The surface covered by the binder lay across several strands and neighbouring loops of diaminopimelate epimerase from Rikenellaceae, and it combined methionine and tyrosine side chains with polar and charged groups. The binder was an 82-residue minibinder. All structures and binding outcomes described here were computed rather than measured.

Target sequence: MLVSFVKYEGAGNDFILIDDREELFSADARLIAALCDRHFGIGADGLMTLRRSVEMDCSMRYYNADGSPGEMCGNGARCFALFAEHLGIGGETKYFDATDGMHTARIRRAKNRTGEIELGMINVSEIRSGKGWWFLNTGVPHYVEFTEELDGVDVKGLGRMIRHDTARFPQGTNVNFAEIAGEGEIRMRTYERGVENETLACGTGATAAAIITNYALQHETTKYRITVPGGELHVRFSHEPGTQTYTDIRLTGPARRVFKGVFETDNF

Starting binder sequence: NKAVRDIRVRMLAQGNKLFVLVKTDVPADLKLRVEVEDRTEEPRLKAKADAFVGAEFDHDFTAEQKKDPAKGVKVKVTVLNQ

The predicted pose of the binder on its target:
Amino acid sequence: MLVSFVKYEGAGNDFILIDDREELFSADARLIAALCDRHFGIGADGLMTLRRSVEMDCSMRYYNADGSPGEMCGNGARCFALFAEHLGIGGETKYFDATDGMHTARIRRAKNRTGEIELGMINVSEIRSGKGWWFLNTGVPHYVEFTEELDGVDVKGLGRMIRHDTARFPQGTNVNFAEIAGEGEIRMRTYERGVENETLACGTGATAAAIITNYALQHETTKYRITVPGGELHVRFSHEPGTQTYTDIRLTGPARRVFKGVFETDNF
Amino acid sequence: NKAVRDIRVRMLAQGNKLFVLVKTDVPADLKLRVEVEDRTEEPRLKAKADAFVGAEFDHDFTAEQKKDPAKGVKVKVTVLNQ
């Protein structure tokens, strides 16, 4: 069977997108793993299908590079939203369902193959801290530590150690090292729980770092630019000074259509 | 506006938010009244044909309410300008 696909990337995290509104694609784990293989397949960090939905603008299913079902990350959400935009599905804000519930994504800008996509983040009302570190949940748990020498940080080694510190973090944590480059300007590197390595971009981590910069360093701005290895992310929020409460939290980042193609399922 | 013949409303919980999504058969500028328990909001939404547009509201859901917000959360949506 011939299957059309489109390759997208968001801050260096890449995906195979399939328009499966006719529901003809069989989500076989071996096929998906072969397609995601960097040498023997198309190459991607994951695969997403778009299907019709009676409840939402469309339906999304996410598959990890090993072909197993998974949950979409923020980079994937931006790519899926831009894909839906390129298909003419939904309005300026896309509403789509997945196995973990509803997702929303707002098209801030879309020009040709590129887009700037804004995601809504959960409210934050609780910040835990110790000597030189902060911890909060922006959808998943995040540890934040400031440094003046970000490029020299052993993110993999230190990140792994903190990630597995069950005395402080019984459920584990993602680990963010942030360097302040100016008011509302952050450079950041992240060790991600579940990936168990440094990643190119972590949107929930960028959100955490922006909130902690406002909270712990008493920066007045509620709009942050976060430079990560995979690109540039933007975080904005509402905050009442003197509280731990952060609301109306938005994360904006890039997505880009890289190329289109066709594959034959019998070849995999 | 007078040509709108089909309005679909969906209510969904995610985290500490209630989403009220509206889809119409034609483009419309809608003024809604949304009553959530004892709170009232009157959002304006520009609906597109075959696309949802929505409003979101902060709400502390119980675990049961998160599965089905229409049960145990009193929500009423009224279209004011139809």

In the starting model, binder residues L12, F19, L21 and F52 lay against a patch formed by target M56, Y95 and M102. Binder R10 and E56 formed salt bridges with target E55 and R250, respectively. Each variant was made from, and compared with, the best design so far, termed the reference.

The E56L variant was predicted to associate with the target less readily than the starting design. Binder E56, on strand 6, had paired with target R250, and with leucine in its place the binder could not be positioned reliably. Leucine cannot complement the charge of an arginine, so loss of the salt bridge was a likely cause.

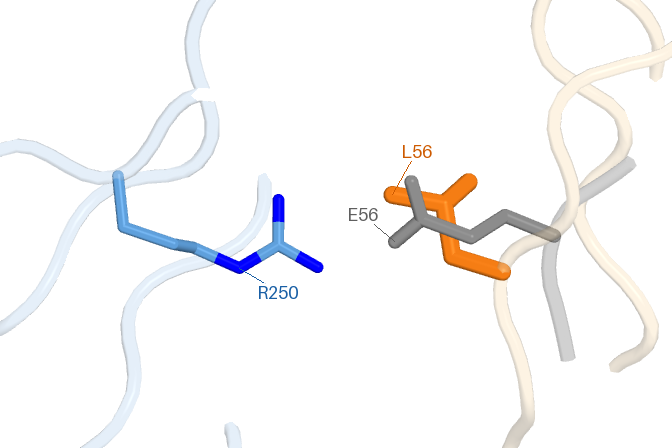
The E56L change beside target R250, with the old side chain in gray, the new one in orange and target residues in blue. Here and below, any dashes link polar atoms that lie close in one sampled model; some don't hold up in repeat predictions, and the text doesn't count them.

After N16D, the binder was predicted to hold the target more tightly, and this variant became the reference. Both asparagine and aspartate at this loop position only grazed target N123. The change added a negative charge with little alteration in shape, but the contacts did not explain the gain.

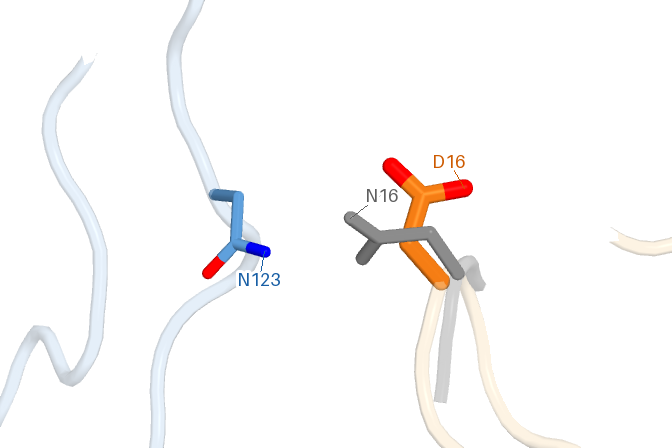
The N16D change near target N123.

F52M was classed as strongly reducing predicted affinity. In the reference, binder loop residue F52 rested against target E55, M56, D57 and Y95, and its backbone hydrogen-bonded to D57. The methionine variant had no dependable bound orientation, suggesting that a flexible nonpolar chain could not replace the flat aromatic ring.

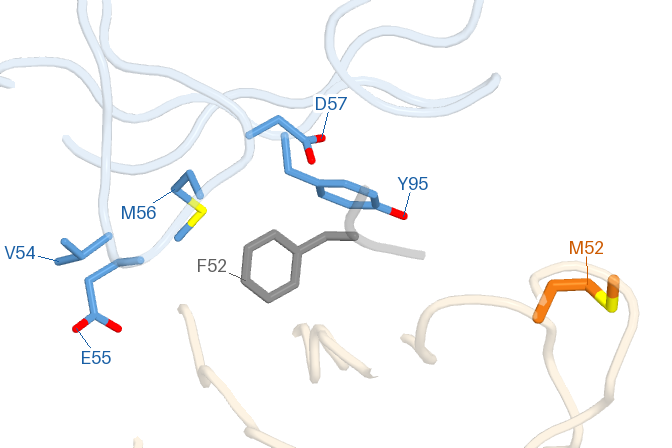
F52M superimposed on the earlier design's pose, with target V54, E55, M56, D57 and Y95.

The F52R variant also looked like a much worse binder than the reference in the modelling. Although arginine might in principle have paired with target E55 or D57, no well-defined complex emerged. Together, the two replacements implied that this site depended on the shape and packing of phenylalanine.

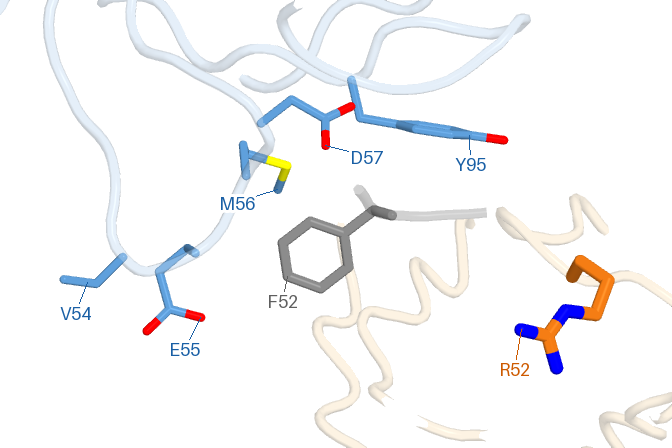
F52R overlaid on the earlier design's pose, beside target V54 to D57 and Y95.

Introducing D58L produced a decline in predicted binding. Binder D58, on strand 6, had hydrogen-bonded to target N123, whereas leucine made no consistent contact with the target. The amide of N123 was probably better served by a polar partner.

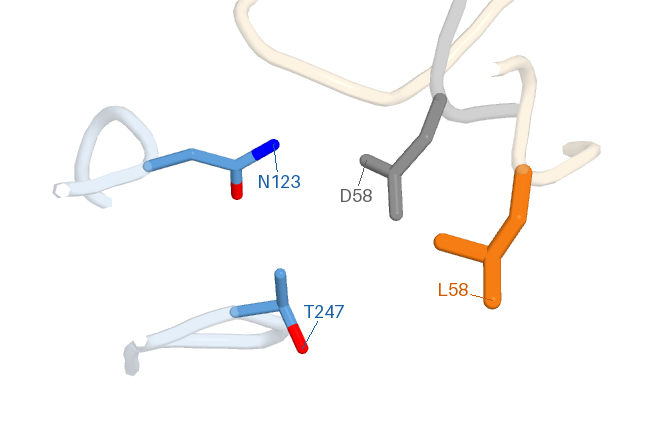
The D58L change with target N123 and T247.

The R10K variant was predicted to associate more readily than the reference and was carried forward. At this strand 1 position, lysine lay against target E55 and formed a salt bridge with it, just as arginine had. Both suited the acidic partner, and the contacts left the preference for lysine unexplained.

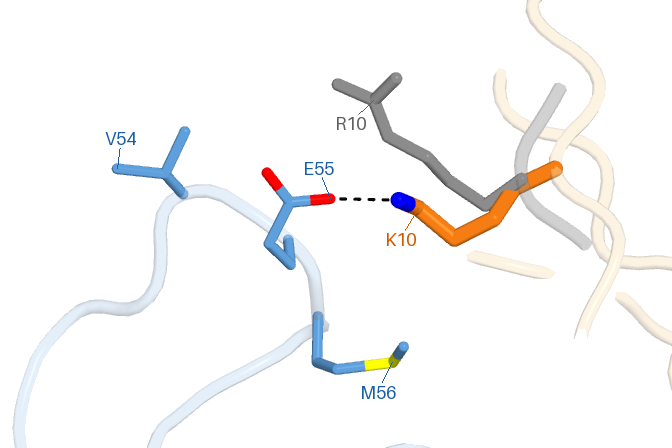
The R10K change with target V54, E55 and M56.

After A13R, the modelled hold on the target was far looser than that of the reference. Binder A13, on strand 1, had no persistent target contact, yet the arginine variant could not be placed with confidence. No direct interaction had been removed, so the added bulk or charge may have been poorly accommodated.

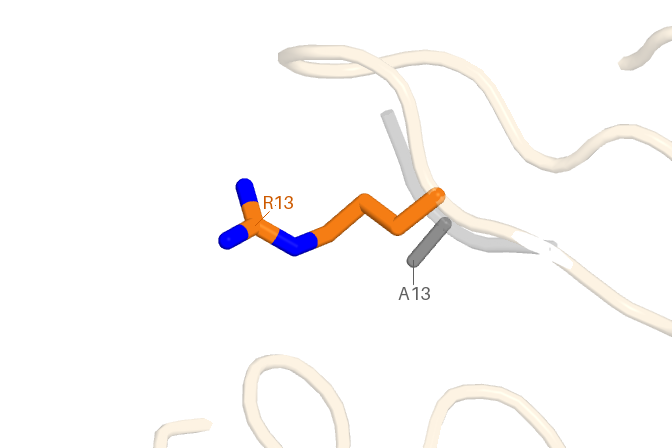
A13R superimposed on the earlier design's pose, with no target residue near enough to be drawn.

L12G was classed as enhancing predicted affinity and joined N16D and R10K in the reference. Binder L12, on strand 1, had packed against target M56 and M102, while glycine only brushed M102. Nearby, binder Q14 gave up its packing against M102 and its hydrogen bond to that residue's backbone. It instead packed against target H103 and hydrogen-bonded to H103 and the backbone of target T104. A hydrogen bond from binder K48 to the backbone of target G90 was also lost. Glycine usually costs both packing and strand stability, but here it may have allowed Q14 to reach a more favorable position.

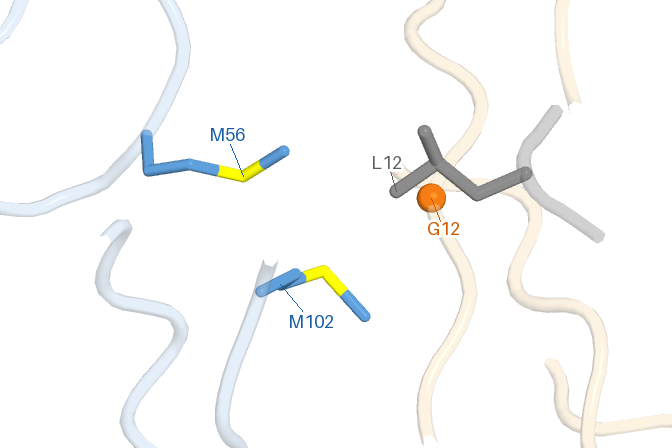
The L12G change with target M56 and M102.

The K17I variant was modelled as a much worse binder than the reference. Binder K17, on strand 2, had hydrogen-bonded to target N123 and the backbone of target M121. Isoleucine, whose side chain cannot donate such bonds, made no lasting contact. Binder Q14 also lost its bonds to H103 and the T104 backbone. New packing by binder K10 against target M56 and M102, and by binder A13 against target G101, apparently did not compensate.

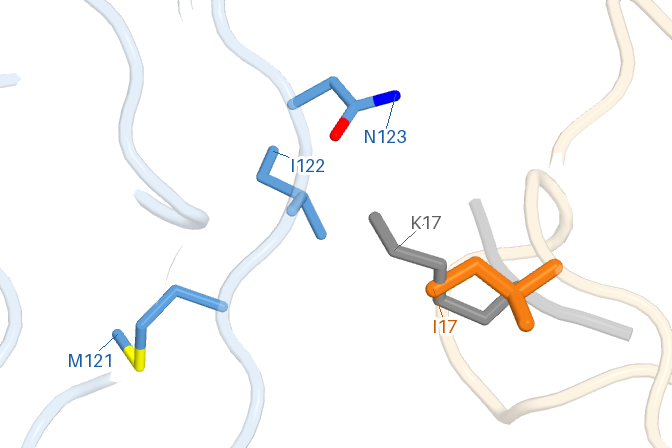
The K17I change with target M121, I122 and N123.

Introducing M11Y lowered predicted binding. Binder M11, on strand 1, had made only marginal contact with target M56, and tyrosine made similarly faint contact with target M102. Binder K10 gained packing against both methionines and binder A13 against target D100, but Q14 again lost its bonds to H103 and the T104 backbone. The penalty therefore seemed indirect.

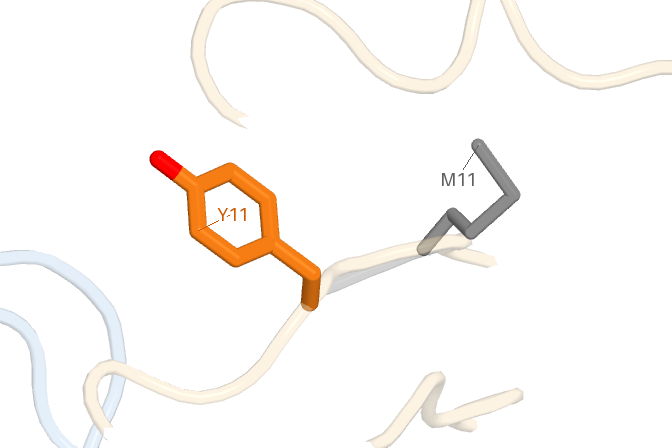
M11Y with the old binder overlaid on the new pose and no target residue close enough to be drawn.

The F19W variant was expected to associate far less readily than the reference. On strand 2, both aromatic residues lay against target Y95, M102 and T104. Elsewhere, target N123 lost its hydrogen bond with binder D58 and gained one with binder D16. The larger indole may have shifted the binder, although the contacts did not readily account for so large a decline.

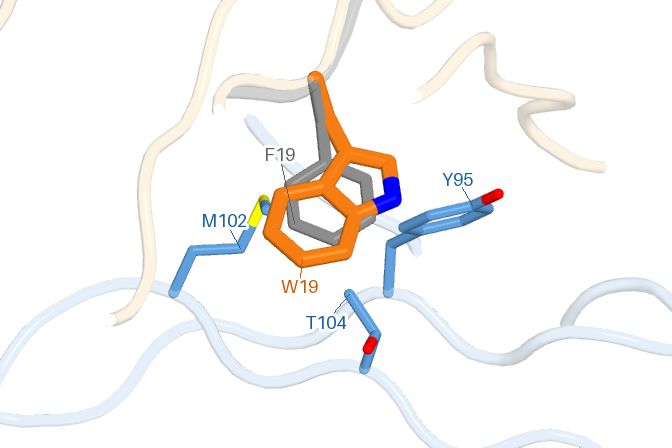
The F19W change with target Y95, M102 and T104.

After M11S, the binder was predicted to hold on more loosely than the reference. Serine, like methionine, scarcely reached target M56. However, binder Q14 lost its hydrogen bond to target H103, and the packing of binder D16 moved from target I122 to N123. Binder K17 exchanged its bond to N123 for a salt bridge with target D248, while coming close to the like charge of target R250. Since both a larger and a smaller residue fared worse, M11 may have helped maintain the geometry of neighbouring contacts.

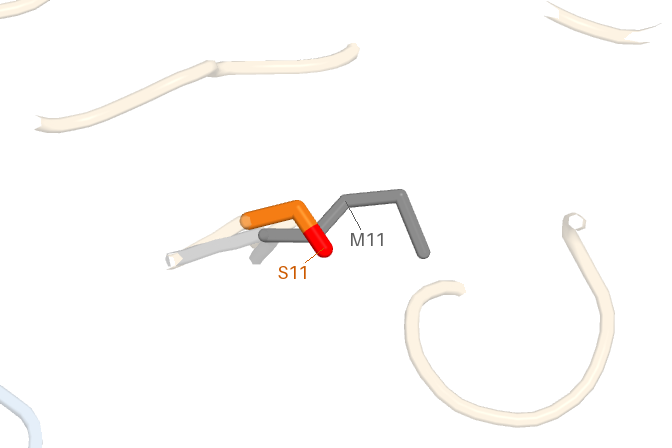
The M11S change, with no target residue within drawing range.

E56N was classed as sharply reducing computed affinity. The reference salt bridge to target R250 was no longer possible, and the bound arrangement became uncertain. Neither nonpolar leucine nor polar, neutral asparagine had substituted for glutamate, which pointed to a need for its negative charge and perhaps its reach.

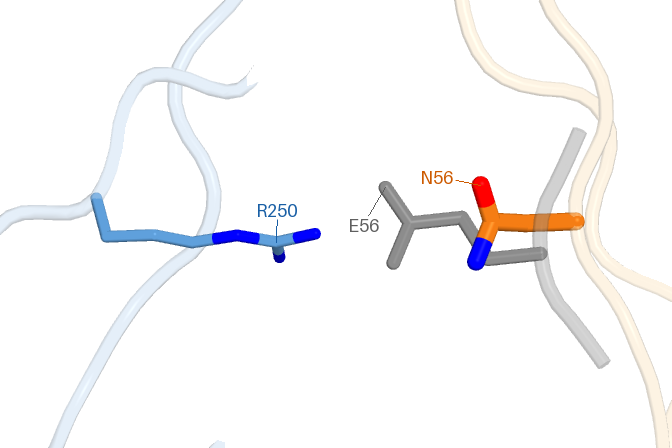
E56N superimposed on the earlier design's pose, with target R250.

The D16P variant looked like a far poorer binder than the reference in the predictions. In the reference, binder D16 now packed against target I122 and hydrogen-bonded to the backbone of target N123; proline kept neither contact. The bonds from binder Q14 to target H103 and from binder K17 to N123 disappeared, as did packing of binder F19 against target Y95, although binder K10 and A13 gained contacts. Proline lacks a polar side chain and restricts the backbone, so it may have distorted the loop.

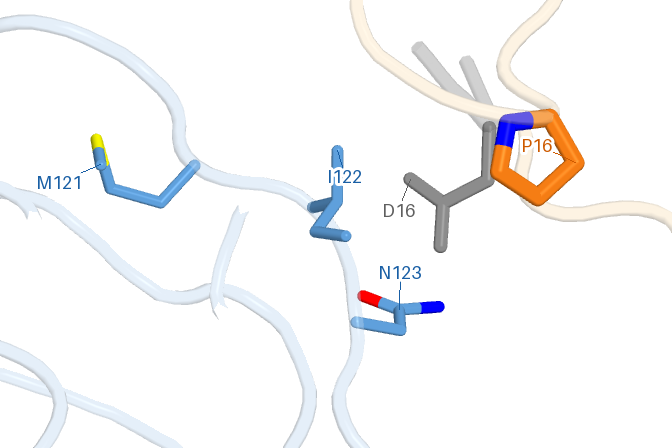
The D16P change with target M121, I122 and N123.

Introducing V53I brought a decline in modelled binding. On strand 6, valine and isoleucine each made only glancing contact with target Y95, but the hydrogen bond from binder Q14 to target H103 was lost. That loss may have contributed, though how the slightly larger side chain caused it was unclear.

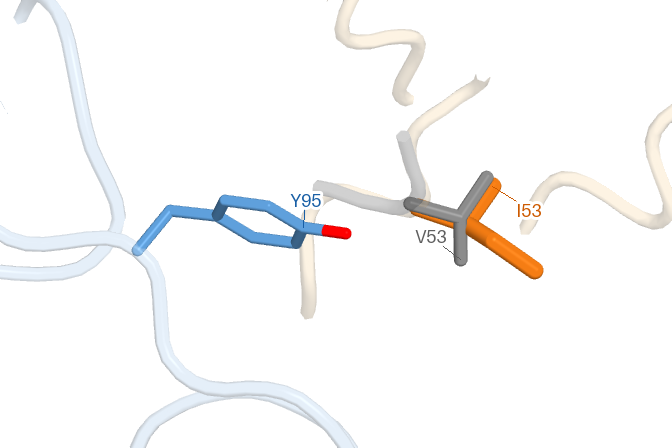
The V53I change beside target Y95.

The best design overall carried N16D, R10K and L12G. It was predicted to bind far better than the starting design, and its interface was modelled with confidence.

Final binder sequence: NKAVRDIRVKMGAQGDKLFVLVKTDVPADLKLRVEVEDRTEEPRLKAKADAFVGAEFDHDFTAEQKKDPAKGVKVKVTVLNQ

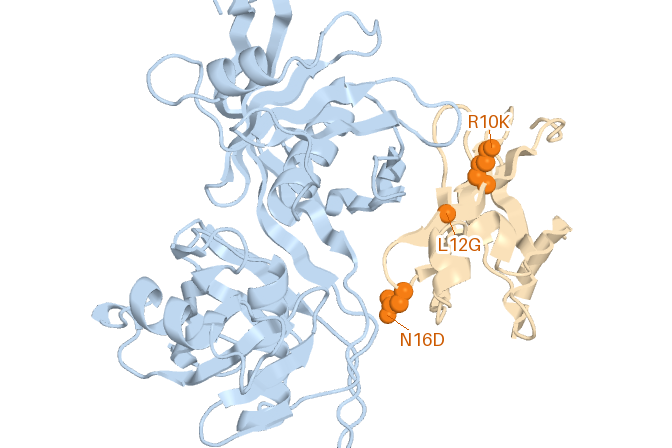
The whole final complex, with the target in pale blue, the binder in pale orange and the side chains that differ from the start as orange spheres.

The predictions favored a binder that covered target M56, Y95 and M102 with phenylalanines at positions 19 and 52, accompanied by L21, which was not varied. Backbone hydrogen bonds from binder F52 and G54 engaged target D57 and Y95. Around this patch, the favored charges were lysine at position 10 for target E55 and glutamate at 56 for target R250. The target loop from M121 to N123 was best met by the hydrogen-bonding side chains of binder D16, K17 and D58. Glycine was preferred to leucine at binder position 12, possibly because it let Q14 engage target H103 and T104.

The predictions disfavored neutral replacements for binder K17, E56 or D58, proline at 16, tryptophan at 19, and methionine or arginine at 52. They also favored retaining binder M11, A13 and V53, where every change tried reduced predicted binding even though these residues made little or no contact with the target.